The target, a DUF4440 domain-containing protein: MDDTSEHAEFHDLLDRWAAAIVANDADAIASFAEPDWVIVGPEGGPSRLSDFLAVVRSGELTHSEMTFEILDVRRFGDIALVLAHGTNKGEWQGEPFSADEWVSEAFVRRADGWRCVQSALTPNYAAATPPTAR

The starting binder, a nanobody: QVQLQESGGGLVQAGGSLRLSCVASGRTISFMIMVWFRQAPGKERKFVAAIQFERTDYAESVKGRFTISRDNAKNTVHLQMNSLKPEDTAVYYCHSAVFLVYLDYWGKGTQVTVSS

Structure prediction before any mutation:
């Protein structure tokens, strides 16, 4: 399998998932993930797909920009591990935010395409804006 | 902006109880991850308890003695501390974080002192 071909496939997949997120369309967002999807971030504990959809449906969380750059794709049959550099912008309860982060995604192959089962995010401290006193 | 104000600290005898409160203003906390941390003199700040929606998590050292809860109508998080021990002596900090978003807020802390 051509490594460039796999990068293009998953770049397209992540672009479409990002488009659903920027559209703030909870049903579209859900279609890219397994129902038991879990995400771990640096600011909180493991969260579930239902948690993500709840904050989107309520309007508490909106995204206006989201992009991914694929760094690596490793495929083991029907499992794919994707490493990416991601950036995004949005609002939480009207307060603007941005993120620059390393993204790890695990996908499973289903009849209707790849579905994400697990995500992990860590901040890219080299690009992060230093926090100010609060 | 979210502003967090802790209250309910004080001096208590070992075996006693205290109830800490953290009142949030500026934003609602119903969708946030709310966390209590504590810091003993000369020590690192340590996780105590967290609540996200209906799910709670506790440091092993406080399980069975402390209970975190949230009153969304009052925009308040509580930490009920029972069977207090001298090693629970610390400044207790309320912290809020948002799922997937690098926005976080800290209170100024409230002192808990447990005498033997």
């Amino acid at each position: 399998m051509d490594d460039t071909s796999e990068h293009a496939e998953f770049h397209d997949l992540l672009d479409r998932w990002a488009a659903a997120i920027v559209a703030n369309d909870a049903d579209a967002i859900a279609s890219f993930a397994e129902p038991d999807w879990v995400i771990v971030g640096p600011e909180g504990g493991p969260s579930r797909l239902s948690d993500f959809l709840a904050v989107v449906r309520s309007g508490e969380l909106t995204h206006s920009e989201m992009t991914f750059e694929i760094l690596d794709v490793r495929r083991f049959g029907d499992i794919a591990l994707v490493l990416a550099h991601g950036t995004n912008k949005g609002e939480w309860q009207g307060e603007p935010f941005s993120a620059d982060e390393w993204v790890s995604e695990a996908f499973v192959r289903r009849a209707d395409g790849w579905r994400c089962v697990q995500s992990a995010l860590t901040p890219n401290y080299a690009a992060a804006t230093p926090p100010t006193a609060r | 902006q979210v502003q967090l104000q802790e209250s309910g600290g004080g001096l208590v005898q070992a075996g006693g109880s205290l109830r800490l409160s953290c009142v949030a203003s500026g934003r609602t906390i119903s969708f946030m991850i709310m966390v209590w941390f504590r810091q003993a003199p000369g020590k690192e700040r340590k996780f105590v308890a967290a609540i996200q929606f209906e799910r709670t998590d506790y440091a092993e050292s406080v399980k069975g003695r402390f209970t975190i809860s949230r009153d969304n109508a009052k925009n308040t998080v509580h930490l009920q501390m029972n069977s207090l021990k001298p090693e629970d002596t610390a400044v207790y900090y309320c912290h809020s974080a948002v799922f997937l978003v690098y926005l976080d807020y800290w209170g100024k802390g409230t002192q808990v002192t447990v005498s033997s």

The site spans a helical patch (target D51, F52, A54, V55), strands bearing I39, W92, F97 and E101, and neighboring loops, mixing hydrophobic surface with acidic side chains. Numbering is sequential along each chain. All structures and binding effects here come from computational prediction, not measurement. Each step mutates the reference, the best design so far.

What does V98T/L103V do in the binder's CDR3 loop?

Prediction: Computed binding goes down sharply. In the reference, V98 rests against target W92, and L103 against target E95 and F97. Added polarity and a shorter side chain may weaken this aromatic patch's packing, but the variant cannot be placed reliably. Both mutations are dropped.

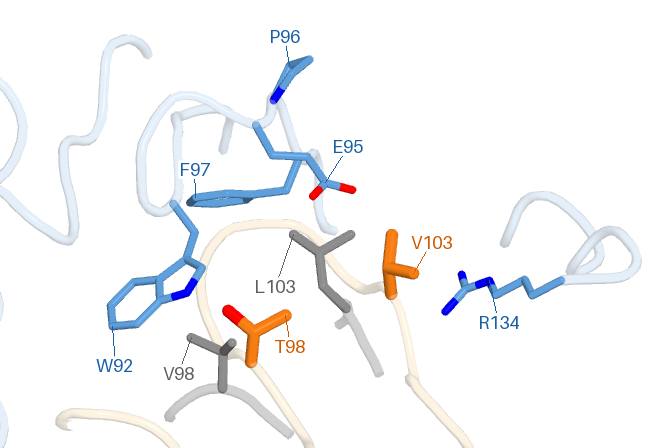
V98T/L103V laid onto the earlier pose near target W92, E95 and F97, with old side chains gray, new ones orange and target residues blue. Dashes in these pictures mark polar contacts in a single prediction; a bond that most other predictions lack is treated as absent in the text.

How does R55Q/Y102R fare?

Prediction: It is expected to reduce affinity and is discarded. In CDR2, Q55 gives up the salt bridge to target D51. Y102 touches target P42, E43, A99 and P123 and hydrogen-bonds to E101, whereas R102 keeps only the P123 contact. Either loss could be responsible.

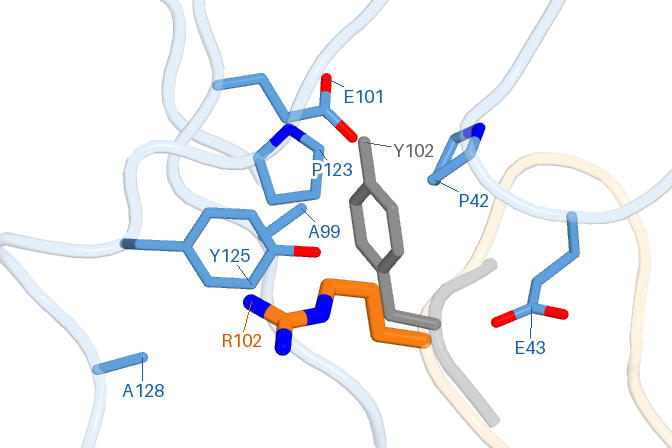
Y102R near target P42, E101 and P123.

What about Y102V alone?

Prediction: The variant is predicted to bind more weakly, so Y102 stays. Its placement is uncertain, but valine lacks both the ring that lies against the target's prolines and the hydroxyl that bonds to target E101, which probably explains the decline.

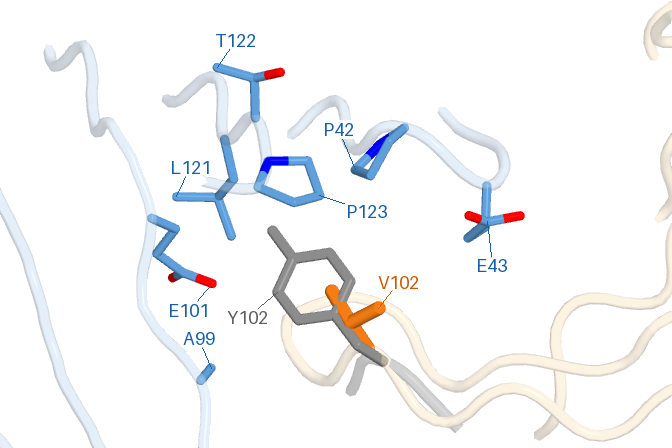
Y102V near target P42, A99, E101 and P123.

Does R27I/L100V shift the balance?

Prediction: Computed binding is about level, and the reference stands. In CDR1, I27 loses the hydrogen bond to target Q93's backbone. V100 keeps target I39 while trading F52 for L121, so one hydrophobic contact may substitute for another.

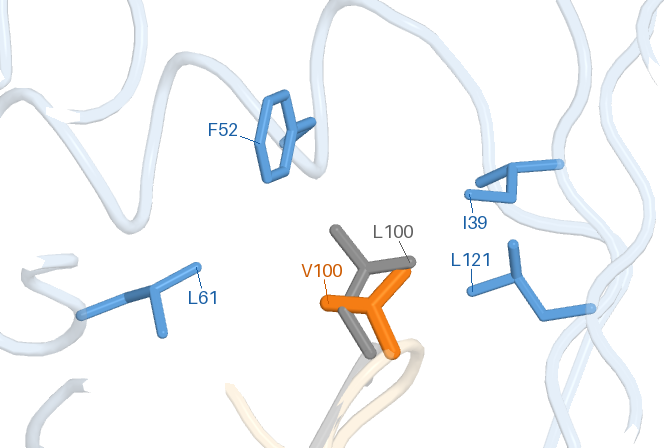
L100V among target I39, F52 and L121.

What follows from F99I in CDR3?

Prediction: Computed binding goes up, making this the reference. Isoleucine retains target S47, D51 and F52, leaves I39 and reaches V55. Binder W106 also gains contact with target R134. A compact, branched side chain seems to fit against the helix better than a ring.

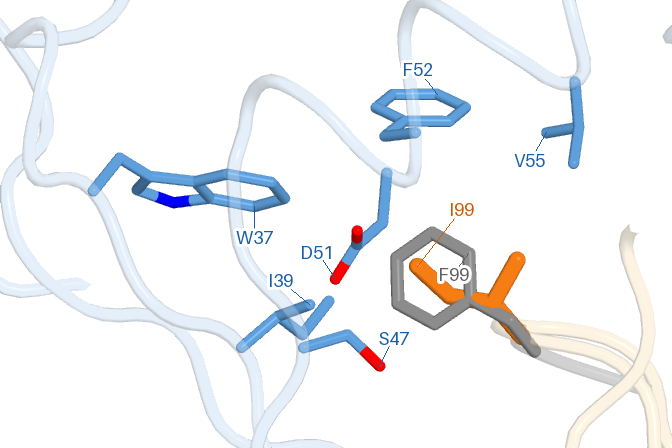
F99I beside target I39, S47, D51, F52 and V55.

How does CDR1 respond to T28S/F31H?

Prediction: The pair is expected to enhance affinity and is carried forward. S28 preserves the backbone hydrogen bond to target Q93, though threonine's side-chain bond disappears. H31 gives up target A54, S58 and W92, stays against V55 and E60, and adds a hydrogen bond to E60. Offering that acid a polar partner may help, although neither mutation is tested alone.

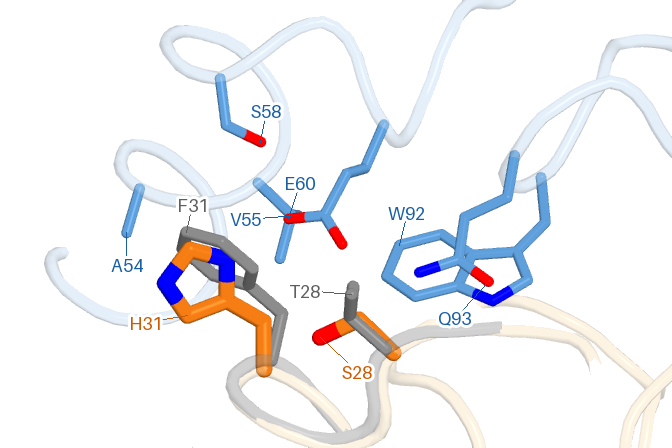
T28S/F31H with target V55, E60, W92 and Q93.

What happens with I99Q/L100K?

Prediction: It is far inferior by the score and is set aside. Q99 hydrogen-bonds to the backbone of target G41, E43 and G45, and K100 forms a salt bridge with target E101. However, Q99 leaves target D51 and F52, while K100 brings a charge beside hydrophobic target I39 and F52. Stripping water from these polar groups may cost more than the new bonds repay.

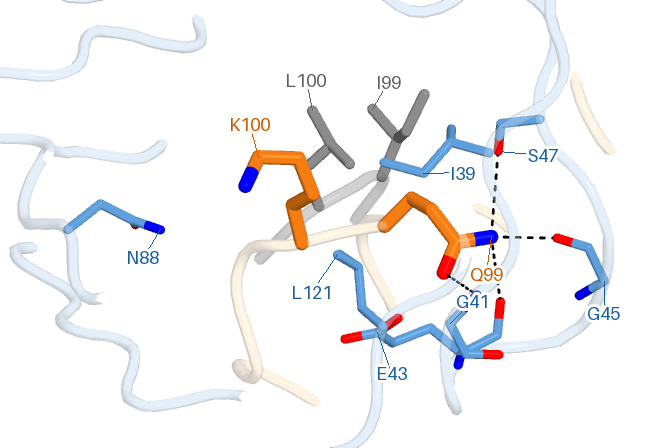
I99Q/L100K near target I39, G41, E43 and G45.

And the two arginines of I99R/Y102R?

Prediction: Computed binding goes down steeply, leaving the reference unchanged. No dependable arrangement emerges for the complex. Despite the site's many acids, arginines apparently cannot replace I99's fit against the target helix together with Y102's ring packing and hydrogen bond.

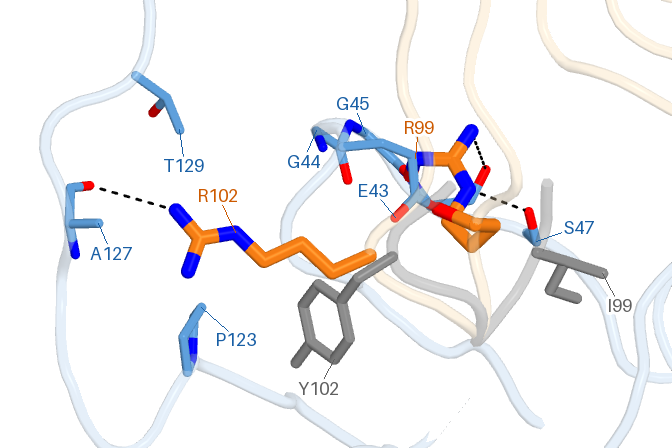
I99R/Y102R near target E43, S47 and P123.

What is the effect of F53L/D104E?

Prediction: This design is predicted to bind more weakly and is not kept. In CDR2, L53 still touches target D51 and A54, though perhaps less snugly than a flat ring. E104 loses the salt bridge to target R134, and binder L103 slips off target F97.

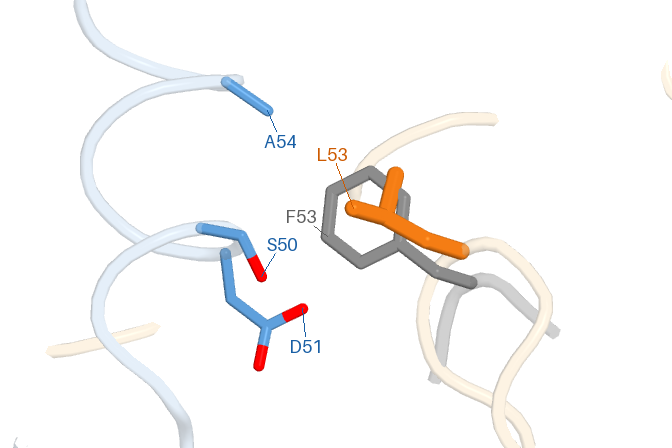
F53L beside target S50, D51 and A54.

How does Q52F/D104E compare?

Prediction: Expected affinity is essentially unchanged, and the reference holds. Binder F52 replaces hydrogen bonds to target S47 and D51 with packing against D51. The bridge to target R134 is again absent, suggesting that it is dispensable and that F53L mattered more in the previous step.

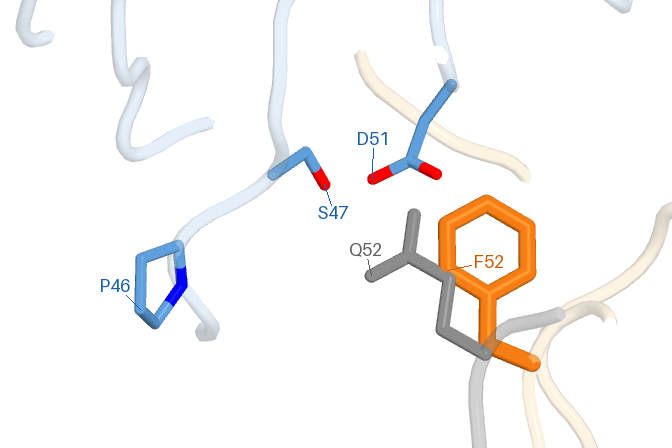
Q52F beside target P46, S47 and D51.

What does Q52H/R55E do in CDR2?

Prediction: It is inferior by the score, so neither mutation is retained. H52 touches target D51 without glutamine's hydrogen bonds. E55 gains a salt bridge to target R48 but now faces the like charge of D51, arginine's former partner. Pairing with target D51 may be the more valuable arrangement.

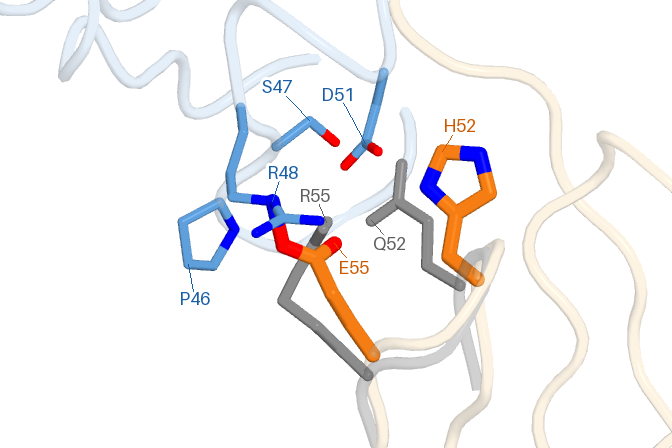
Q52H/R55E with target S47, R48 and D51.

Where does F53E/Y102L lead?

Prediction: It is expected to reduce affinity greatly and is dropped. E53 trades packing on the helix for likely repulsion from target D51. L102 keeps target P42 and P123 but loses A99 and the E101 hydrogen bond. Elsewhere, binder H31 loses its bond to target E60, and binder A97 leaves target E43.

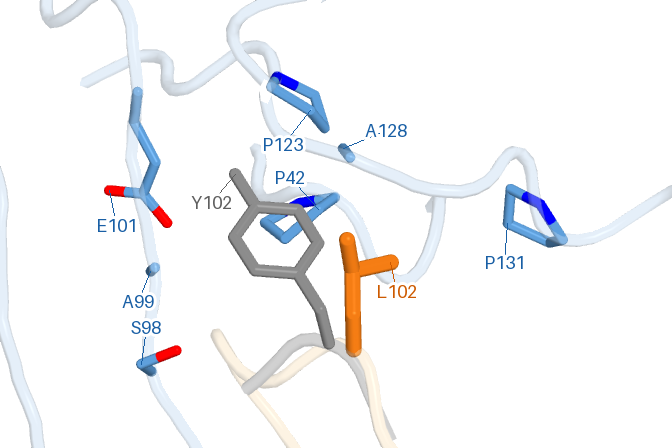
Y102L near target P42, A99, E101 and P123.

What comes of F53G/D104E?

Prediction: Computed binding goes down, and the reference remains. Glycine has no side chain to cover target D51 and A54, E104 only grazes target A133, and binder L103 again leaves target F97. Since D104E is tolerated alongside Q52F, losing the F53 ring is the likelier cause.

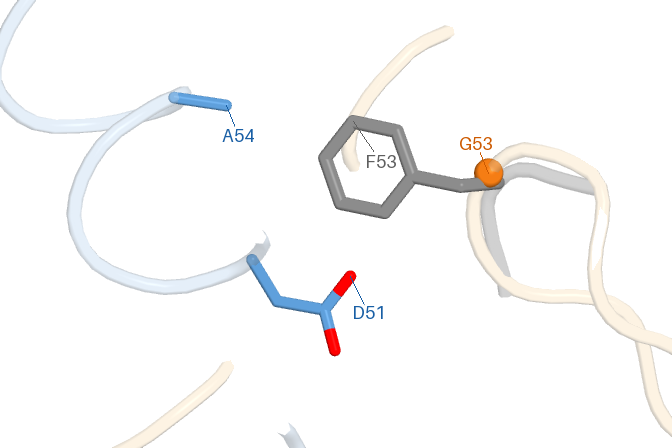
F53G beside target D51 and A54.

How does S28L/V98R turn out?

Prediction: The variant is predicted to bind much more weakly and is discarded. Its contacts cannot be assigned with confidence. S28 holds target Q93 through its backbone, which leucine could also do, so suspicion falls on a long, charged arginine replacing valine against target W92.

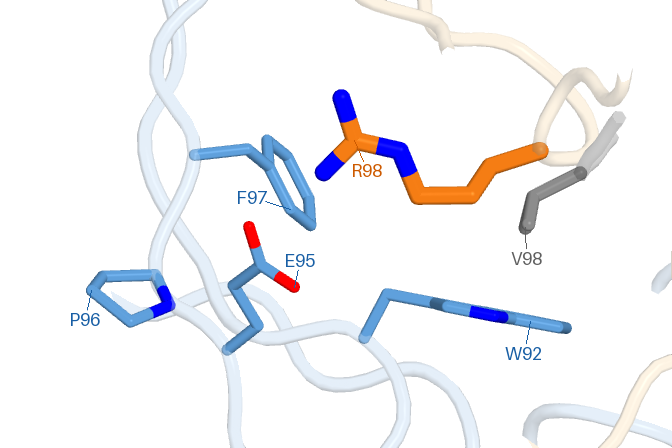
V98R near target W92, E95 and F97.

What results from R27G/V101T?

Prediction: It is predicted to bind more tightly and becomes the reference. G27 merely brushes target Q93, where arginine packed, while T101 lies against target F97 as the similarly shaped valine did. These contacts do not explain the gain.

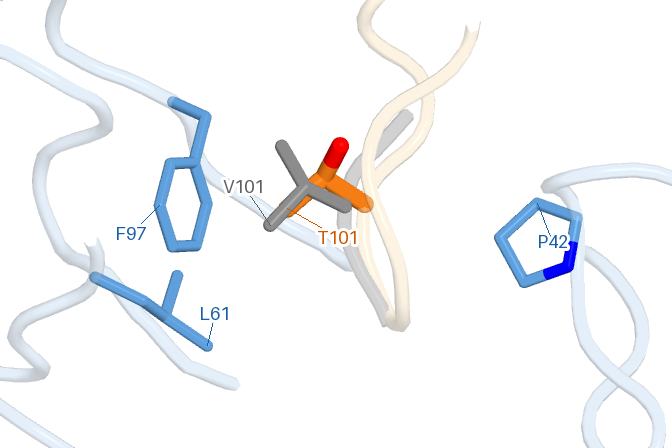
V101T with target P42, L61 and F97.

The best design, far superior to the start by the score, carries R27G/T28S/F31H/F99I/V101T: QVQLQESGGGLVQAGGSLRLSCVASGGSISHMIMVWFRQAPGKERKFVAAIQFERTDYAESVKGRFTISRDNAKNTVHLQMNSLKPEDTAVYYCHSAVILTYLDYWGKGTQVTVSS

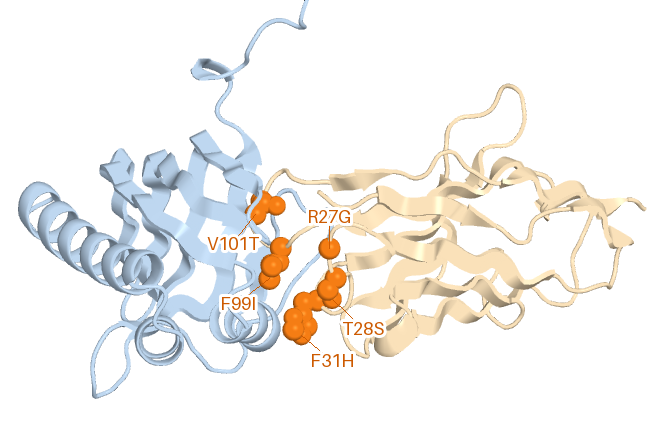
The final complex, with the target pale blue, the binder pale orange and mutated side chains as orange spheres.

The predictions favor a largely hydrophobic CDR3: V98 and L103 at the target's W92/F97 patch, branched I99 against its helix, and an aliphatic residue at 100 against target I39. Position 102 appears to need tyrosine, which combines proline packing with a hydrogen bond to target E101, while 101 accepts threonine.

Around this core, they favor H31 bonding to target E60, an aromatic ring at binder 53, and R55 paired with target D51. Binder positions 27, 52 and 104 look more permissive. They disfavor charges at binder 98–100, acids facing target D51, and replacement of Y102, and they suggest that extra polar bonds do not make up for lost hydrophobic fit.